Antibody mutations against a putative Se/S carrier protein-like domain

The binder, an antibody Fv, covers a surface made of a helix end, a long loop rich in polar residues, and hydrophobic side chains on a neighbouring strand. The target is a putative Se/S carrier protein-like domain-containing protein from Lachnospiraceae, possibly just one domain of it. All structures and outcomes here are computed, and none has been tested by experiment.

Target sequence: MADNGHDFITTFFSHYGAMRYKKKCDEYQIKAKLMPVPRNLSSSCGTCVGSDRLADNVLSDPSVTDEIEQIFALDEVEKNGKTQKEYQLIFPK

Starting design: VH: QVQLQQPGTELVNPGASLKMSCKTSGYTFTEQGIHWVKQTPGQGLEWIGAIFPNLDVGSYSQKFKGKATLTTDTSSSTAYMQLSSLTSEDSAVYYCARFHDYTLDYWGQGTSVTVSS VL: QIVLTQSPSSLAVSVGEKVTLSCKSSQSLLYSYYGKNLLAWYQQKSGRSPKLLLHWASTRASGVPDRFTGSGSGTDFTLTISSVKAEDLAVYYCQQSLDSPTTFGGGTKLEIK

Folding the sequences together gives this model.
């Protein structure tokens, strides 16, 4: 089970995108961490941001959101009759 | 003059789905999130979730995952909420509201949903 | 999730009286980056949508009369109406936006004698 302790993983087209997103999260007190992209997820850039929520003020800023490649949410799924947590792609749809 | 317009009432059958609208005007739609709030008599206000129009991405309260689906249509500056598998417990007033500066500064007039028994 | 407890659940006062409404949070609402508390107050009149009164615990929204003041920090917050008017008949809700999910208090119903 790939549970990295974050409710959301955001991936980016460039390292600068990840850094900018992290900086914006810090400005709005969103608990966020720059980290390597987990092995079970694929990305154009090897750096992502793990966070505990999606921030309204951050996600409304095109200078930040234009760099976002993917957003994954940790959610409950049923596999083989068991409930477990997995990252689900929520952007792009 | 920021406005959020919602349909006033909806009467629906149990088990059906309902998609309700929140048409905005007076600001740039993609710059602010839209939050959805449920109000039942005597139960107060419950947050359902938020939609971020720039990416058309929703975030949901755990209670409403699987019940509510949030979407947007940027060309019409309209946010939508769909409620699935309706029961009498879904009878409520549903508000959309604009998020700005960590608060809900403008609210729609609410859609009163009655699920017939 | 953060629980907000409002008290009293209801009260009735005469026009001109001072009213104090309480909102207690299960954990601190201090947003350390700005040194301010992420608490809002809303007024809801019967048959109407909620209206923002205060945010950041004590900042009045545009058009809100001076008789409405907010105070408190951390876990204890207060909405004060210095001289109640008949038009203040409403339910008052507090809300925290520090942590997801955002949550509301149960409300305080203010009645005018």

Numbering runs sequentially along each chain, and binder residues are marked heavy or light. At the start, the light chain meets target E27, Y28, Q29 and R53. The heavy chain, mainly through CDR-H2, covers the target loop from L54 to S60, along with T65, I90, F91 and K93, while heavy Y102 reaches target Y28.

Step 1. Heavy G58R replaces a CDR-H2 glycine that has no steady contact with the target. The design ranks lower and is dropped. The model cannot place the arginine with confidence; a long, positive side chain may be unwelcome near target K93, or the loop may need glycine's flexibility.

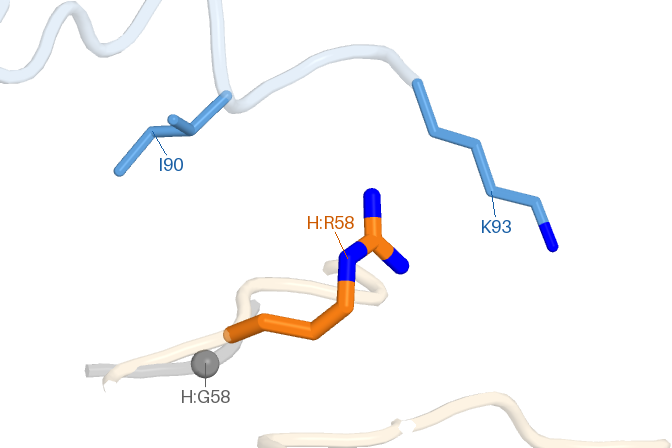
Heavy G58R near target I90 and K93, with the old side chain in gray, the new one in orange and target residues in blue. Here and below, any dashes link polar atoms that lie close in one sampled model; the text follows the consensus of the predictions, so the two can differ.

Step 2. Heavy N54R and light S100Y come together. The asparagine, in CDR-H2, hydrogen-bonds to target T65, and the serine, in CDR-L3, rests against target R53. The pair ranks far higher and becomes the best design so far. Heavy R54 lies along target P62 and T65 and hydrogen-bonds to the S60 backbone, while light Y100 keeps the R53 contact and adds a hydrogen bond to target D56. Both longer side chains plausibly help by reaching new partners, though their shares cannot be separated.

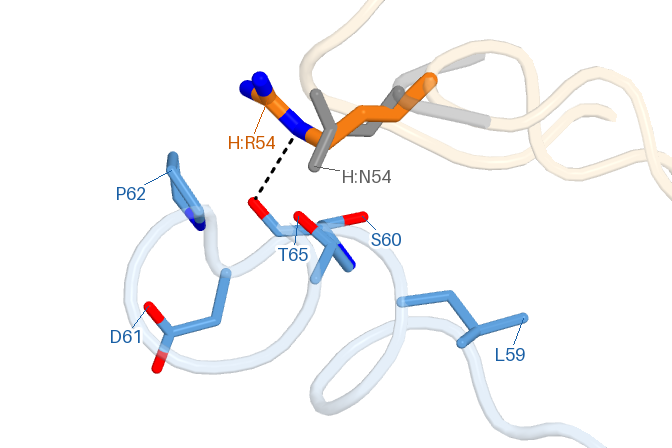
Heavy N54R beside target L59, S60, D61, P62 and T65.

Step 3. Heavy L55F alters a CDR-H2 leucine that nestles against target T65 and F91. It underperforms in silico by a wide margin, so leucine stays. The phenylalanine has no reliable placement, which suggests that this hydrophobic spot cannot take a larger, rigid ring.

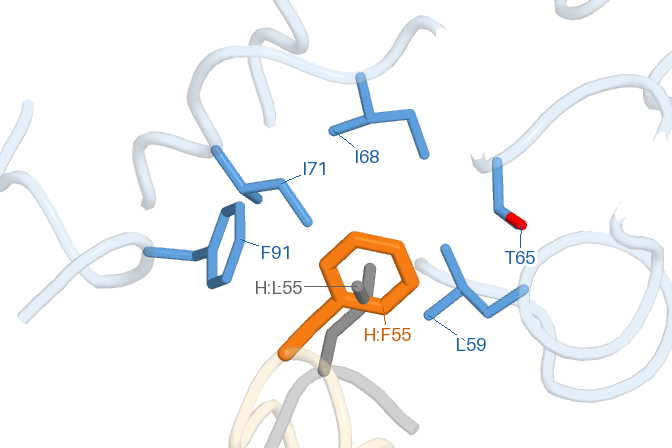
Heavy L55F among target L59, T65, I68, I71 and F91.

Step 4. Heavy F52H is paired with light Y31H. The CDR-H2 phenylalanine covers target L54, A55, D56 and L59; the CDR-L1 tyrosine touches target Y28 and Q29 and hydrogen-bonds to the backbone of E27 and Y28. The ranking is about level, and neither mutation is kept. Heavy H52 touches target D56 and L59 and hydrogen-bonds to S60, while light H31 bonds to Q29 and the Y28 backbone. New polar contacts may simply offset lost ones.

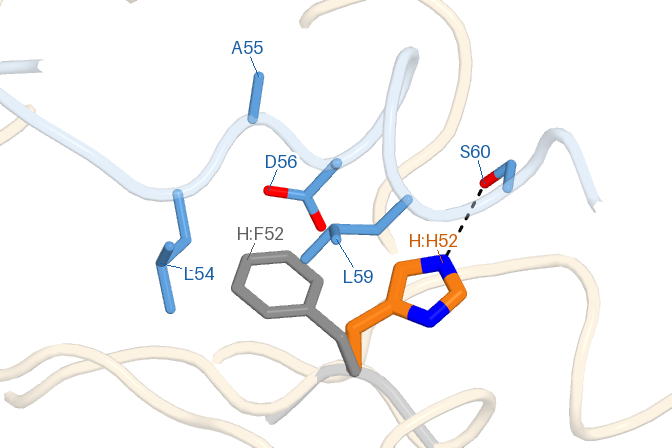
Heavy F52H beside target L54, A55, D56, L59 and S60.

Step 5. Light D99E lengthens a CDR-L3 aspartate that forms a salt bridge with target R53. The result ranks lower, and aspartate remains. Glutamate only grazes R53. The charge is unchanged, so the extra methylene probably puts the end of the side chain in a poorer position.

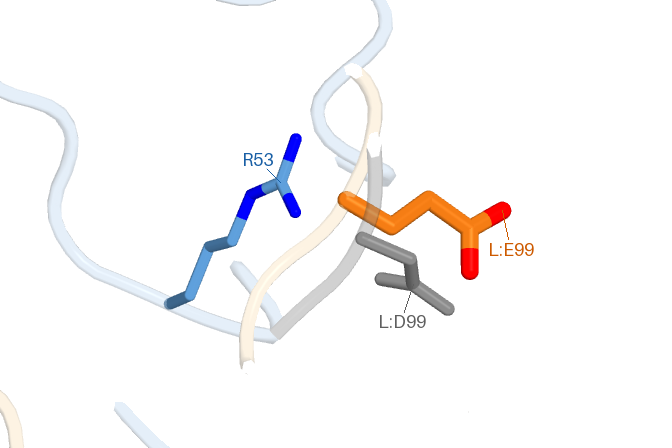
Light D99E next to target R53.

Step 6. Heavy R54L replaces the arginine that bonds to the target S60 backbone and lies along P62 and T65. This ranks far lower and is set aside. Leucine still touches all of those residues but makes no hydrogen bond. Nonpolar contact alone seems insufficient here, where arginine's reach and positive charge may suit a loop that includes the acidic target D61.

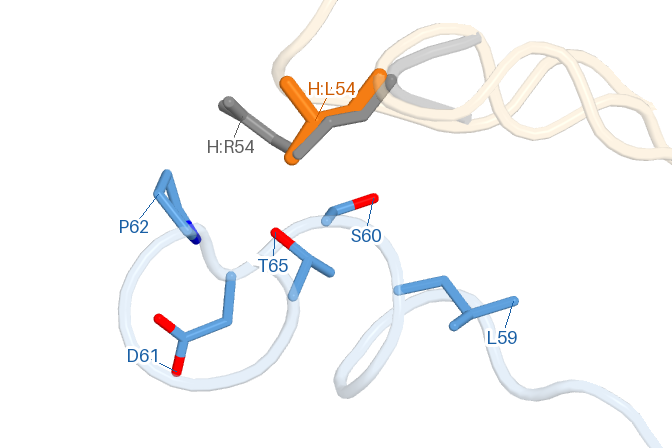
Heavy R54L beside target L59, S60, D61, P62 and T65.

Step 7. Light Y31W comes with light L98G. The tyrosine sits against target Y28 and Q29, with hydrogen bonds to the E27 and Y28 backbone, and the CDR-L3 leucine bonds through its own backbone to target R53. The ranking holds roughly steady, and the best design so far is unchanged. Tryptophan spreads over target E27, Y28 and Q29 and bonds to Q29, but glycine hardly reaches R53, and light S32 and Y33 lose contacts. Gains and losses may cancel.

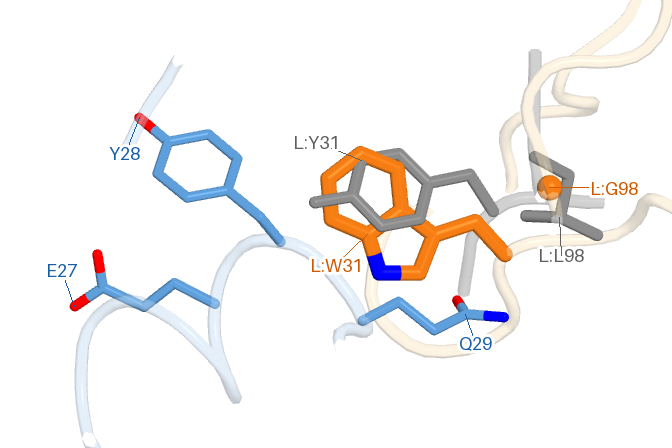
Light Y31W and L98G, with target E27, Y28 and Q29.

Step 8. Light D99H and light Y100F change the aspartate that pairs with target R53 and the tyrosine that leans on R53 and bonds to target D56. Together they rank far lower and are discarded. Neither new residue is confidently positioned. The loss of the negative charge or the hydroxyl, or the bulk of histidine, could be responsible.

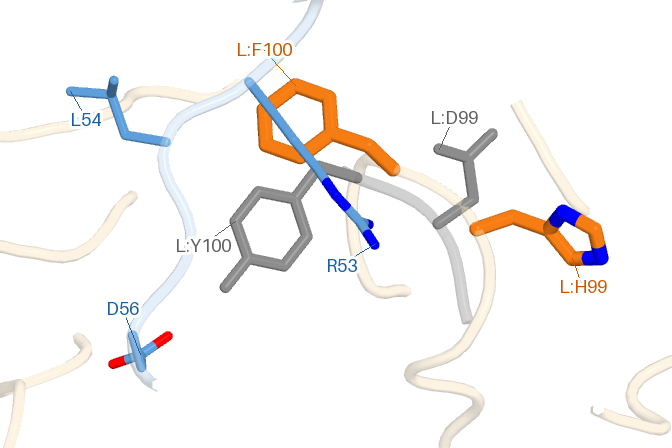
Light Y100F and D99H, laid onto the earlier design's pose, with target R53, L54 and D56.

Step 9. Heavy R54F is combined with light Y33K. The arginine engages target S60, P62 and T65, while the CDR-L1 tyrosine touches target E27 and makes a backbone hydrogen bond to Q29. The variant underperforms heavily in silico and is not kept. The model is unsure where either side chain sits. Losing the arginine could be enough, given step 6, so little can be concluded about the lysine.

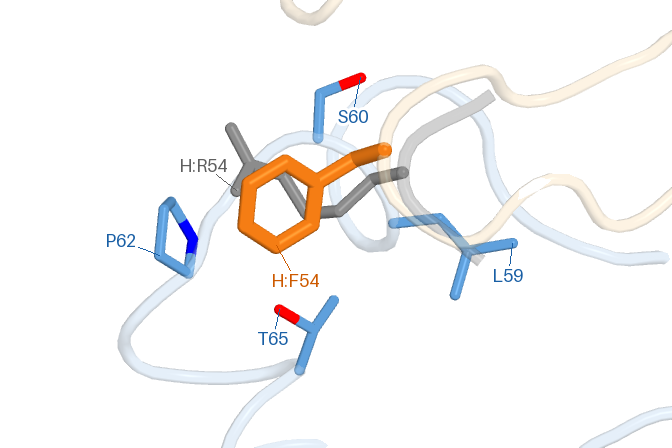
Heavy R54F beside target L59, S60, P62 and T65.

Step 10. Heavy Q32H changes a CDR-H1 glutamine that only brushes target S60. It outperforms the best design so far in silico and takes its place. Histidine is just as marginal a contact, but elsewhere light L30 gains a backbone hydrogen bond to target Q29 and light Y31 settles against E27. The local contacts do not explain the gain, which may be indirect.

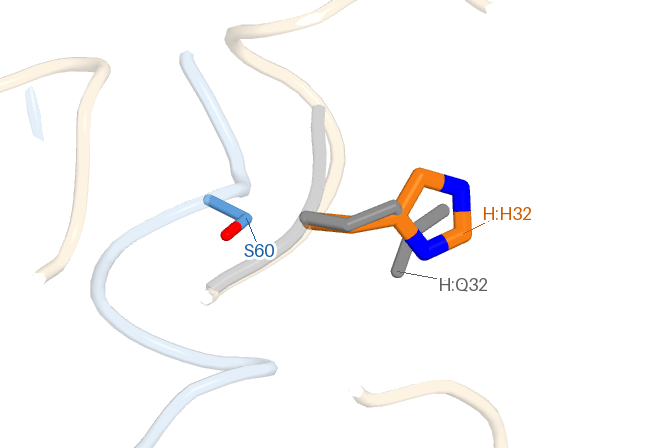
Heavy Q32H near target S60.

Step 11. Heavy R54V and light Y100S shorten the arginine that spans target S60, P62 and T65 and the tyrosine that meets target R53 and D56. The design ranks far lower, and both mutations are dropped. Neither residue has a dependable placement. Both side chains from step 2 are gone at once, so lost reach is a likely cause, although it cannot be assigned to either.

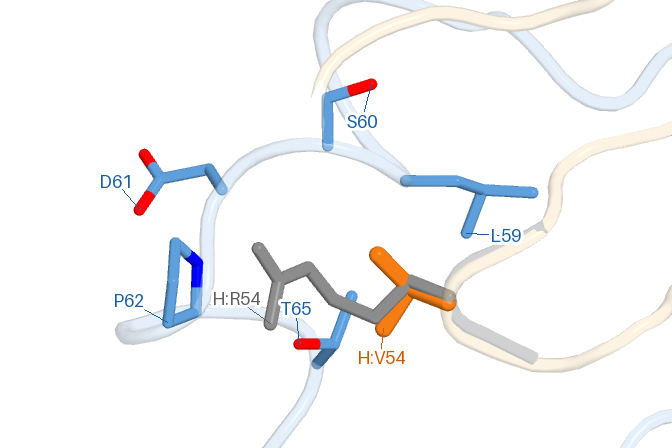
Heavy R54V beside target L59, S60, D61, P62 and T65.

Step 12. Heavy F52Y accompanies light Y31L. The phenylalanine covers target L54, A55, D56 and L59, and the tyrosine lies over target E27, Y28 and Q29, with hydrogen bonds to the target backbone. The pair ranks higher and is carried forward. Heavy Y52 stays against target D56 and L59 and now hydrogen-bonds to D56, which loses its contacts with heavy H35 and F99. Light L31 keeps contact with target Y28 and Q29, and light Y34 gains a bond to E27. The new hydroxyl may be a good partner for the aspartate, but neither mutation is tested alone.

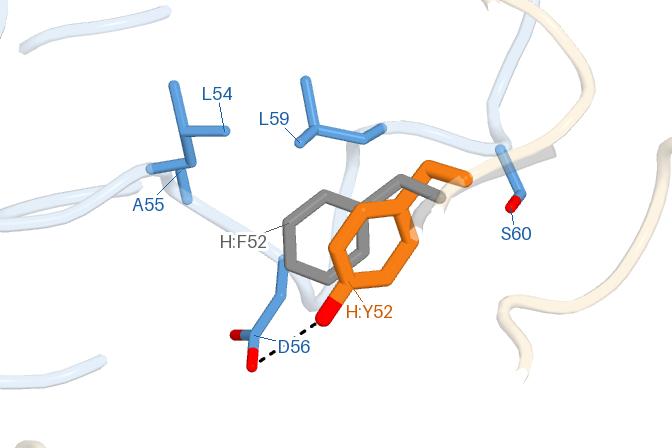
Heavy F52Y beside target L54, A55, D56, L59 and S60.

Step 13. Light L31F replaces the leucine now resting on target Y28 and Q29. It ranks far lower, so leucine is retained. Phenylalanine touches both and adds E27, while light Y34 loses its hold on E27 and heavy H35 and F99 return to target D56. The contacts do not readily explain so large a drop. Size alone is an unlikely reason, since tyrosine and tryptophan are accommodated in earlier designs.

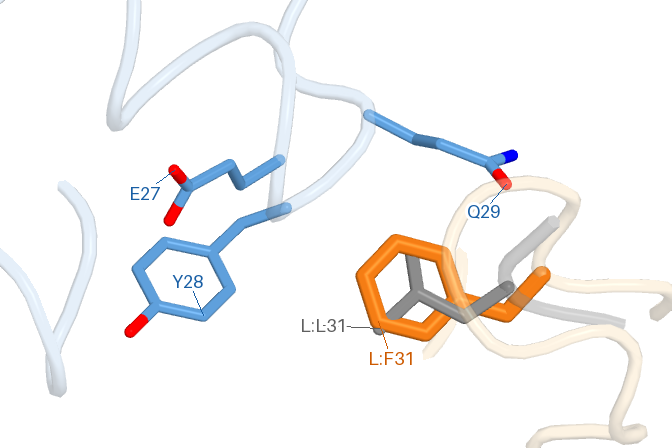
Light L31F beside target E27, Y28 and Q29.

Step 14. Heavy R54P replaces the arginine, which at this point lies across target S60, P62 and T65 without a steady hydrogen bond. The mutation underperforms sharply in silico and is rejected. Proline makes only glancing contact with target L59, and heavy V57 loses touch with target I71. Proline probably lacks the necessary reach and may also distort CDR-H2.

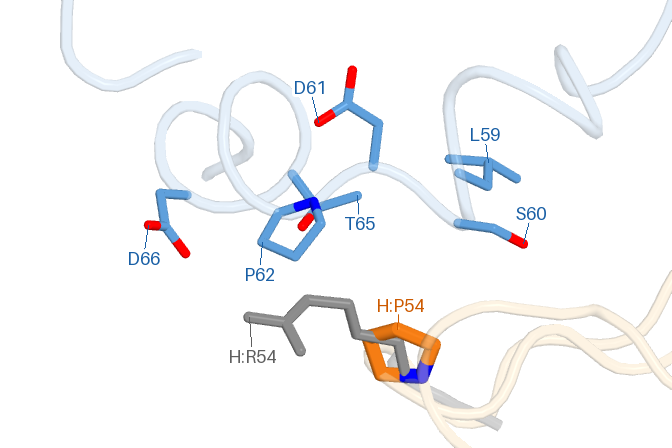
Heavy R54P near target L59, S60, D61, P62, T65 and D66.

Step 15. Light D99N removes the charge from an aspartate that by now only skims target R53. This ranks higher and becomes the best design so far. Asparagine is equally distant from R53, but light L38 and the backbone of light S97 now engage target Y28, while light Y34 lets go of E27 and Y28. With the salt bridge already gone, a neutral side chain of the same length may let the light chain settle better.

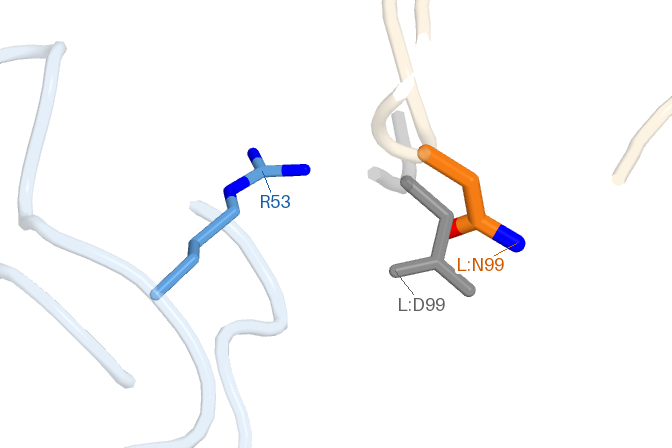
Light D99N next to target R53.

Step 16. Heavy H32S is paired with light S97L. The histidine sits at the fringe of target S60, and the CDR-L3 serine bonds through its backbone to target Y28. The ranking is essentially unchanged, and neither is adopted. Both contacts persist, probably because neither depends much on the side chain. Elsewhere, light Y100 loses its bond to target D56 and light L30 gains one to Q29.

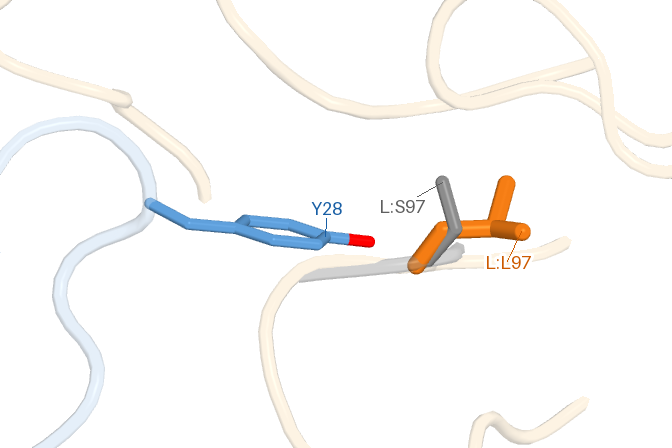
Light S97L beside target Y28.

The best design overall is the one from step 15, carrying heavy Q32H, F52Y and N54R and light Y31L, D99N and S100Y. It ranks far higher than the start, and its predicted interface is confident.

Final design: VH: QVQLQQPGTELVNPGASLKMSCKTSGYTFTEHGIHWVKQTPGQGLEWIGAIYPRLDVGSYSQKFKGKATLTTDTSSSTAYMQLSSLTSEDSAVYYCARFHDYTLDYWGQGTSVTVSS VL: QIVLTQSPSSLAVSVGEKVTLSCKSSQSLLLSYYGKNLLAWYQQKSGRSPKLLLHWASTRASGVPDRFTGSGSGTDFTLTISSVKAEDLAVYYCQQSLNYPTTFGGGTKLEIK

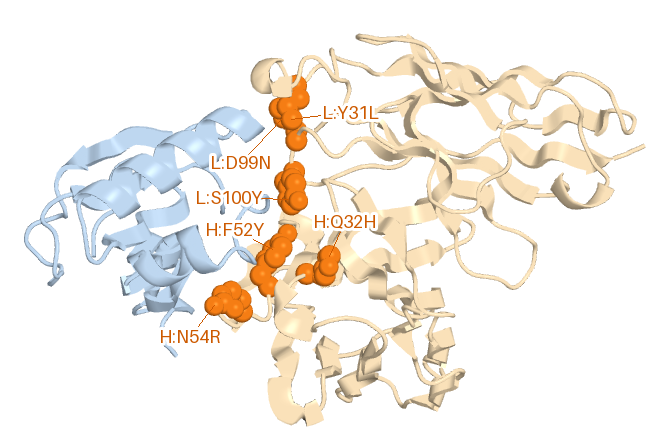
The whole final complex, with the target in pale blue, the binder in pale orange and side chains that differ from the start as orange spheres.

On this target, the predictions favor an interface carried by CDR-H2, CDR-L1 and CDR-L3. The clearest preference is for a long, positive arginine at heavy 54, across target S60, P62 and T65. Medium aliphatic side chains, heavy L55 and V57, suit the hydrophobic patch of target L54, I71, I90 and F91. Tyrosines at heavy 52 and light 100 offer target D56 both a ring and a hydroxyl, though each arrives in a paired mutation. Target Y28 is held by heavy Y102, light L31, light L38 and the light S97 backbone. Beside target R53, a short, neutral asparagine is favored at light 99, and histidine at heavy 32 helps for unclear reasons.

The predictions argue against nonpolar replacements at heavy 54, phenylalanine at heavy 55 or light 31, arginine at heavy 58 and glutamate at light 99. Changing light 100 away from tyrosine also fares poorly, although it is only tried alongside other mutations.